Mutational analysis of a minibinder against a bacterial DUF4440 domain-containing protein

The target was a bacterial DUF4440 domain-containing protein.

Target sequence: MTRVTVAALSLVLGTALLAHAQESGLESTIARFAASWNRGDAGTIASFVASAGVSLELDDGPAGPLGSRQAAAALRRMFEGHETVSVRPGTVRIVGGAPQRAYGQLDWRVRARGTTVTERRTVFIALVREPAGWRITHIRLLR

Starting binder sequence: MSEEEEKELKEASFFIEAMLFELPYLGAGEEARENLEEFRSLFNEGSKEAEEFLVSFLKENKELEKENPVAFYKKFLKEMKEFLKKFNQ

Modelled complex:
């Protein structure tokens, strides 16, 4: 009774803890990304770029894959024309496999500089798991 | 539009975008990509038919998605193709 019951519970608990740690790492990355987007901190956002680079689809069209320096420059130009009102993380989905993949969505409330009209934009991101952590492969501004 | 409807459309939009990245992992060919891009365009332009199709599909297949995600994705690609055929008539 005792030995078999303990072994089964340990396996279930061990699996659950591992899954929670992986979700926490992704959740933390998305929260840091959202906070950096809220500040317009292109440099910090660029630190999340995947080793193979990031593809951007911003208002000036597609670019990439870009390294972190080029990505920071592109993001900085985008932020110069906009004043962020708020950024909230939205849907997150992990897809298993090799490589492990994830997708996230942010709600970006933003105003073009010099105006009072607040727009709602969606920031879609694609991520892959690398040895150092979750990294961003794509950022797309949706309508 | 209600808050619930707006949330449903955001979830649907997210699904479309994620599917574009997942197609290679499903072994989907160029036809599936072209169909998904066409559907994405209709959805993003505000087609009520496309919006209703995808929102309904996601609601009706929640359990299939949990039980057999590959079957869920393949079912979506098939039904989306049929939707496009009817829409383009």
């Amino acid at each position: 009774m005792t030995r078999v019951t303990v072994a089964a519970l340990s396996l279930v608990l061990g699996t659950a803890l591992l899954a929670h740690a992986q979700e926490s790492g992704l959740e933390s990355t998305i929260a840091r990304f959202a906070a950096s987007w809220n500040r317009g901190d292109a440099g910090t956002i660029a630190s999340f770029v995947a080793s193979a680079g990031v593809s951007l689809e911003l208002d000036d069209g597609p670019a990439g894959p870009l390294g972190s320096r080029q990505a920071a420059a592109a993001l900085r130009r985008m932020f110069e024309g906009h004043e962020t009102v708020s950024v909230r993380p939205g849907t997150v989905r992990i897809v298993g496999g090799a490589p492990q993949r994830a997708y996230g969505q942010l709600d970006w409330r933003v105003r073009a500089r010099g105006t009072t009209v607040t727009e709602r934009r969606t920031v879609f991101i694609a991520l892959v798991r690398e040895p150092a952590g979750w990294r961003i492969t794509h950022i797309r501004l949706l309508r | 539009m209600s808050e619930e409807e707006e949330k449903e459309l955001k979830e649907a939009s997210f699904f479309i975008e994620a599917m574009l990245f997942e197609l290679p992992y499903l072994g989907a060919g160029e036809e599936a990509r072209e169909n998904l891009e066409e559907f994405r365009s209709l959805f993003n332009e505000g087609s009520k038919e496309a919006e209703e199709f995808l929102v309904s599909f996601l609601k009706e297949n929640k359990e299939l998605e949990k039980e057999n995600p590959v079957a869920f994705y393949k079912k979506f690609l098939k039904e989306m193709k049929e939707f496009l055929k009817k829409f383009n008539q």

All structures and outcomes described here were computed, and none was measured experimentally.

The first variant was p.Phe14Ile + p.Glu65Tyr. Binder Phe14 had packed against target Thr91, Arg93, Tyr103, Gly104, Gln105 and Phe124, and Glu65 had formed a salt bridge with Arg93. The pair was predicted to hurt binding. Both new residues only grazed the target, the binder shifted, and its Glu6 lost a salt bridge to target Arg120. Isoleucine probably underfilled the phenylalanine's site.

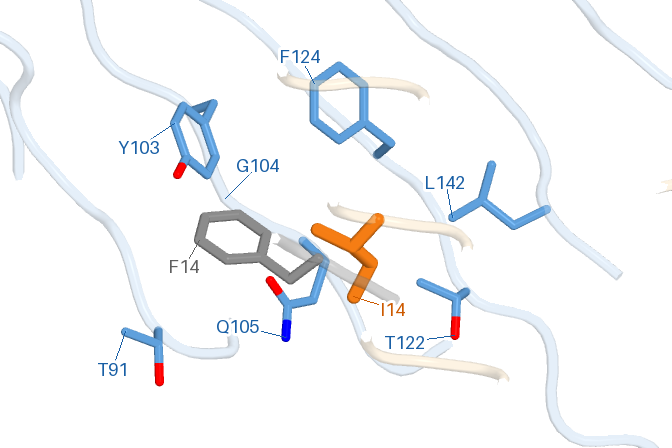
Binder p.Phe14Ile near target Tyr103, Gln105 and Phe124, with the old side chain gray, the new one orange and target residues blue. In every panel, a dashed line is a polar contact in that particular model; the text goes by what most predictions agree on, which may be fewer bonds.

The p.Ala18Ile mutation replaced a small first-helix residue that touched target Tyr103. Predicted binding strength was higher than for the starting design, making this the current lead. Ile18 kept Tyr103 and also reached target Arg93, probably filling space that alanine had left empty.

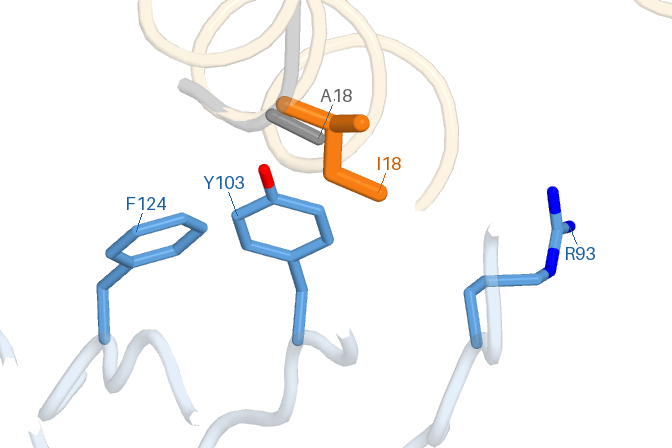
Binder p.Ala18Ile with target Arg93, Tyr103 and Phe124.

Next, p.Glu6Gln + p.Phe14Trp altered the salt bridge to target Arg120 and the ring lying against target Tyr103 and Phe124. The modelled association was much weaker than in the current lead. Gln6 only brushed Arg120, whereas Trp14 kept the old contacts, added target Val92 and hydrogen-bonded to the Gly104 backbone. Crowding or the lost charge pair may have been responsible.

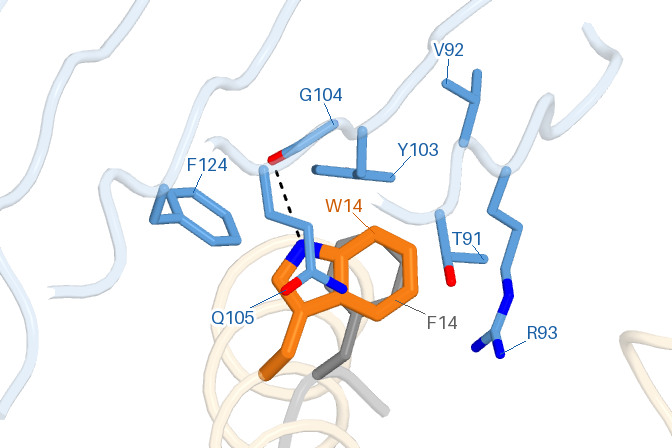
Binder p.Phe14Trp with target Val92, Tyr103, Gly104 and Phe124.

In p.Phe14Asn + p.Glu17Trp, the same ring was changed along with a glutamate that packed against target Phe124 and Leu142 and paired with Arg140. With these mutations, predicted binding fell sharply. Asn14 retained only a hydrogen bond to target Gln105, and Trp17 rested on Phe124 and Arg140 without a salt bridge. Both losses plausibly contributed.

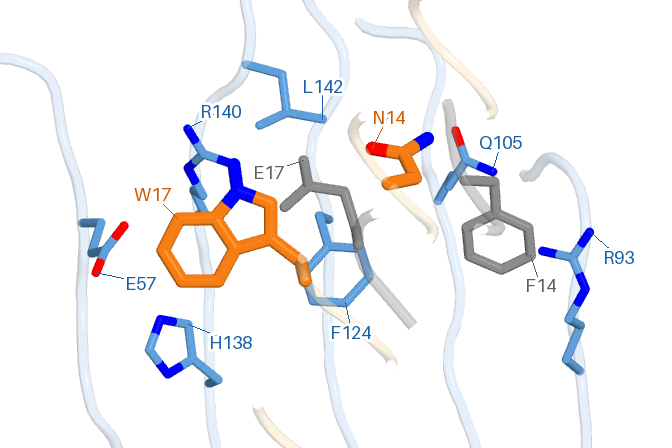
Binder p.Phe14Asn + p.Glu17Trp with target Gln105, Phe124 and Arg140.

The p.Tyr25His mutation exchanged a ring lying against target Arg101. It produced essentially unaltered binding in the model and was not retained. His25 still met Arg101, suggesting that a smaller ring sufficed.

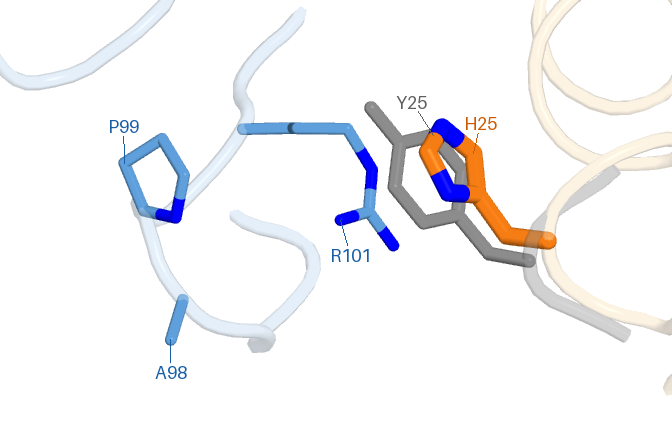
Binder p.Tyr25His with target Pro99 and Arg101.

The variant p.Glu6Ile + p.Phe14Gln + p.Ile18Leu changed the partner of target Arg120 and two residues packed against target Arg93 and Tyr103. Its affinity was estimated to be far lower than that of the current lead. Ile6 scarcely reached Arg120, while Leu18 kept isoleucine's contacts. Gln14 hydrogen-bonded to Arg93 and the target's Thr91 backbone but left Tyr103, so polar bonds may have been poor compensation for aromatic packing.

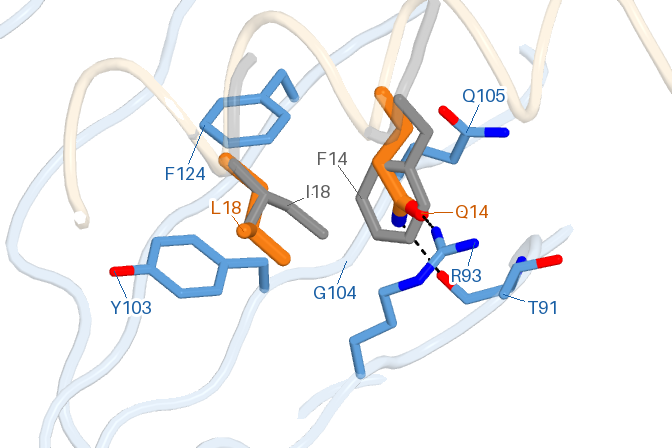
Binder p.Phe14Gln + p.Ile18Leu with target Thr91, Arg93 and Tyr103.

None of the residues replaced in p.Ser13Gln + p.Pro69Ile + p.Phe72His had made steady contact with the target. Together, the mutations were predicted to help binding, and the variant became the current lead. Gln13 packed against target Leu142, while in the fourth helix Ile69 grazed target Arg93 and His72 made no lasting contact. Glutamine's longer reach was a plausible cause, although effects on the binder's fold could not be excluded.

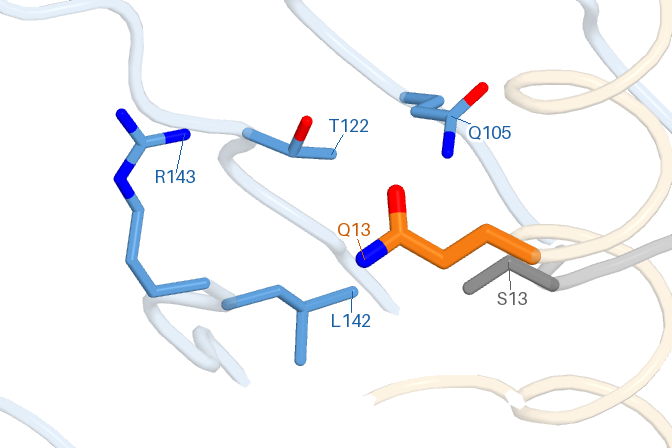
Binder p.Ser13Gln with target Thr122 and Leu142.

The variant p.Phe21Asn + p.Lys86Glu replaced a ring packed against target Tyr103, Phe124, His138 and Arg140, and a lysine with no steady contact. Computed binding strength exceeded that of the current lead, which it replaced. Asn21 still touched Tyr103 and hydrogen-bonded to His138 and Arg140, and binder Glu17 gained a backbone hydrogen bond with Arg140. A small amide probably suited these polar partners, although Glu86, still off the interface, might have contributed indirectly.

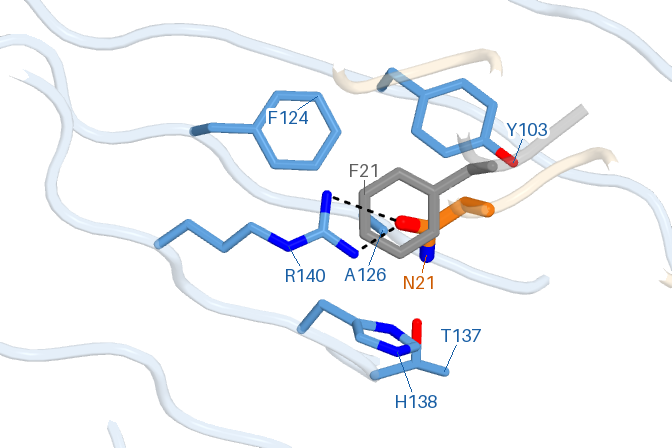
Binder p.Phe21Asn with target Tyr103, His138 and Arg140.

In p.Ile18Phe + p.Leu20Phe + p.Asn21Phe, rings replaced that asparagine, the isoleucine against target Arg93 and Tyr103, and a leucine grazing target Arg140. The predicted association was weaker than in the current lead. Phe18 added target Val95, Phe21 added target Phe124 and Ala126, and Phe20 remained marginal. The extra packing apparently did not offset the lost hydrogen bonds to His138 and Arg140.

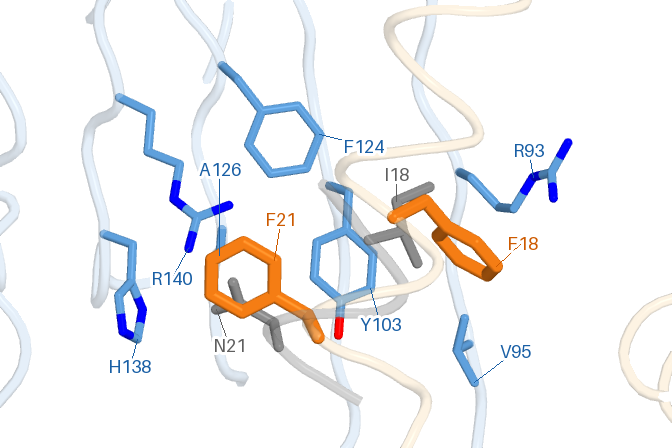
Binder p.Ile18Phe + p.Asn21Phe with target Val95, Tyr103, His138 and Arg140.

The variant p.Leu20Asp + p.Glu22Gln changed the same leucine and a glutamate that touched target Val95, hydrogen-bonded to Tyr103 and formed a salt bridge with Arg101. Modelled binding went down. Asp20 hardly met target Arg140, and Gln22 kept only Tyr103. Binder Glu17 and Asn21 also lost hydrogen bonds to Arg140, so removing the charge at position 22 may have unsettled its neighbours.

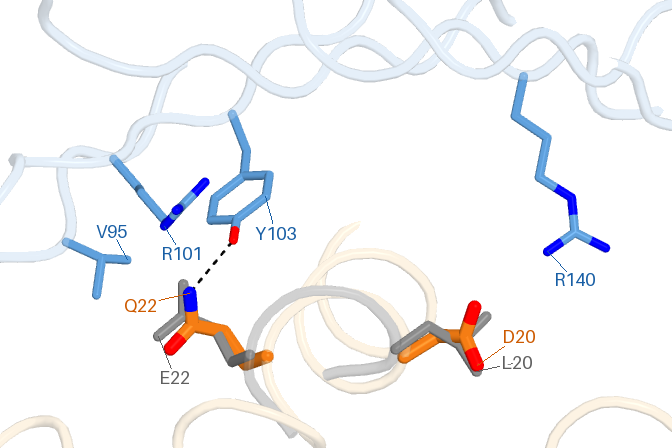
Binder p.Leu20Asp + p.Glu22Gln with target Arg101, Tyr103 and Arg140.

The p.Glu65Trp mutation replaced the third-helix glutamate paired with target Arg93. The result was little change in predicted binding, and the current lead stood. Trp65 packed against Arg93, so contact with the ring may have substituted for the salt bridge.

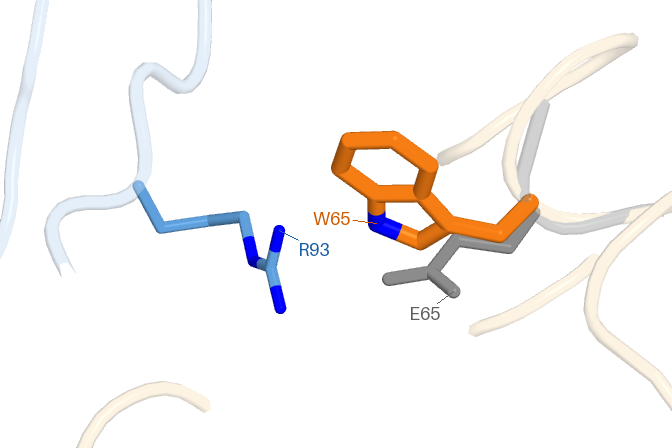
Binder p.Glu65Trp with target Arg93.

The p.Glu22Val mutation alone replaced the glutamate engaging target Val95, Arg101 and Tyr103. Estimated affinity was far below that of the current lead. Val22 merely packed against Tyr103, and binder Glu17 and Asn21 again lost hydrogen bonds to target Arg140. Valine lacks both the charge and the Tyr103 hydrogen bond that glutamine preserved, which may explain the larger penalty.

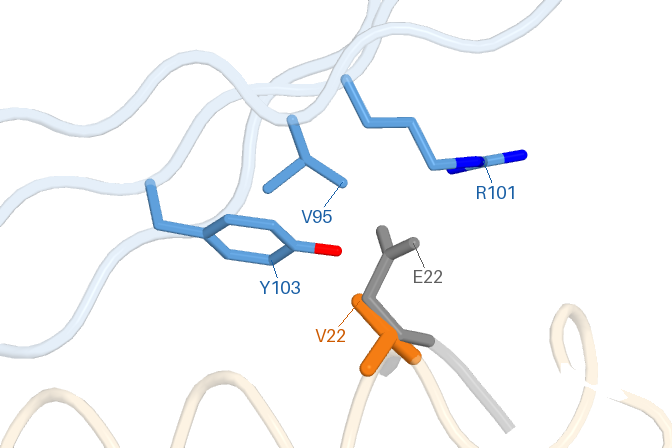
Binder p.Glu22Val with target Val95, Arg101 and Tyr103.

The variant p.Ile18Met + p.Leu20Trp altered the residue against target Arg93 and Tyr103 and the one skimming target Arg140. It appeared in the model to hurt binding. Met18 kept both partners and Trp20 just reached target His138, but the hydrogen bonds from binder Glu17 and Asn21 to Arg140 disappeared. Either mutation could have disturbed them.

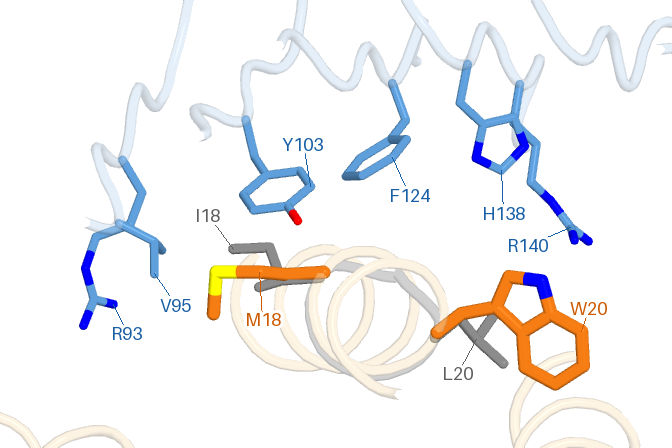
Binder p.Ile18Met + p.Leu20Trp with target Arg93, Tyr103, His138 and Arg140.

The p.Lys10Val mutation replaced a lysine hydrogen-bonded to target Thr122. Predicted binding strength was level with the current lead, which was kept. Val10 only brushed target Gln105, but binder Glu11 gained a hydrogen bond to that residue, perhaps compensating.

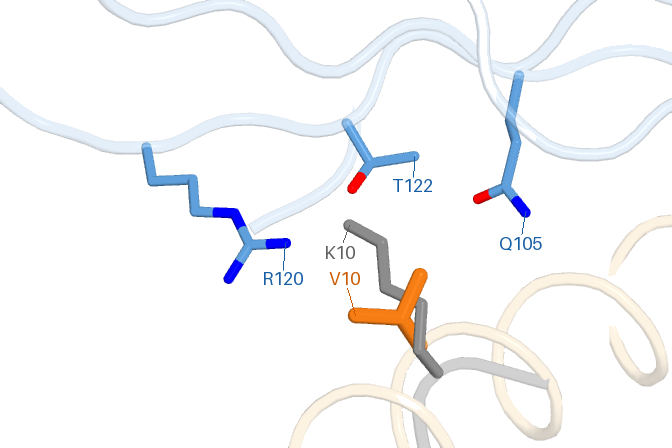
Binder p.Lys10Val with target Gln105 and Thr122.

In p.Tyr25Val, the substituted ring had by now lain against target Pro99 and Arg101. The modelled association was about as strong as in the current lead, and the mutation was not adopted. Val25 still touched Arg101, suggesting that aromaticity was unnecessary here.

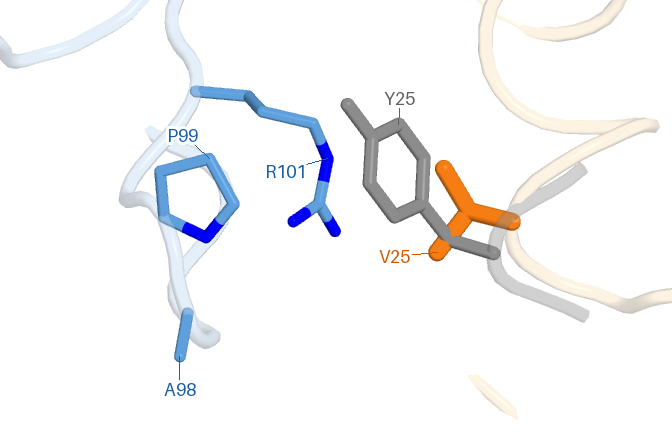
Binder p.Tyr25Val with target Pro99 and Arg101.

The variant p.Met19Leu + p.Arg33Tyr changed two residues without steady target contacts. Computed binding stayed about the same, as did the current lead. Neither replacement engaged the target, which probably explained the indifference.

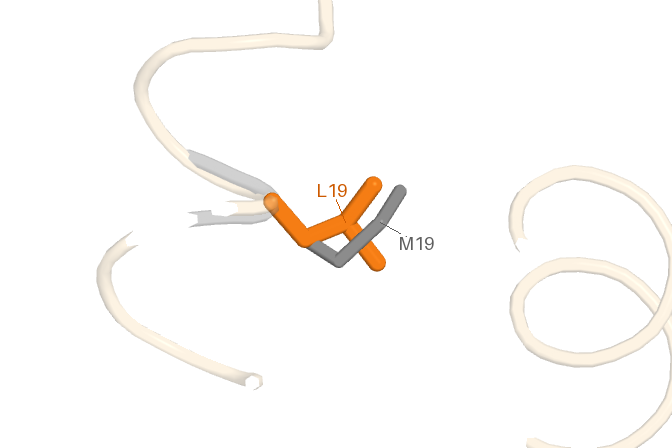
Binder p.Met19Leu, with no target residue close enough to be drawn.

The best design overall therefore carried p.Ser13Gln + p.Ala18Ile + p.Phe21Asn + p.Pro69Ile + p.Phe72His + p.Lys86Glu. It was predicted to bind far better than the starting design, with a confidently modelled interface.

Final binder sequence: MSEEEEKELKEAQFFIEIMLNELPYLGAGEEARENLEEFRSLFNEGSKEAEEFLVSFLKENKELEKENIVAHYKKFLKEMKEFLKEFNQ

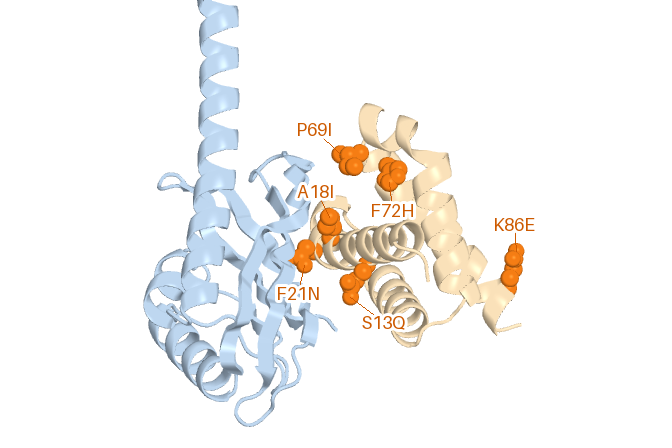
The final complex, with the target pale blue, the binder pale orange and side chains differing from the start as orange spheres.

Overall, the predictions favored a first helix that laid hydrophobic side chains against the target's strands and met the flanking arginines with acidic or polar groups. Phenylalanine was preferred at binder position 14, against target Tyr103 and Phe124, although its replacements were never tested alone. Isoleucine at 18 improved on alanine beside target Arg93 and Tyr103. The clearest polar preference was glutamate at 22, for target Arg101 and Tyr103. The favored design also had glutamate at 17 and asparagine at 21 around target Arg140 and His138, and glutamine at 13 against target Leu142.

Binder positions 10, 25 and 65 tolerated the individual substitutions tried. The predictions argued against removing the charge at 22, replacing Phe14, or adding bulky rings around 18, 20 and 21 at the expense of hydrogen bonds to target Arg140. Changes at Glu6, Glu17 and Leu20 also warranted caution, having appeared only in combinations predicted to bind more weakly.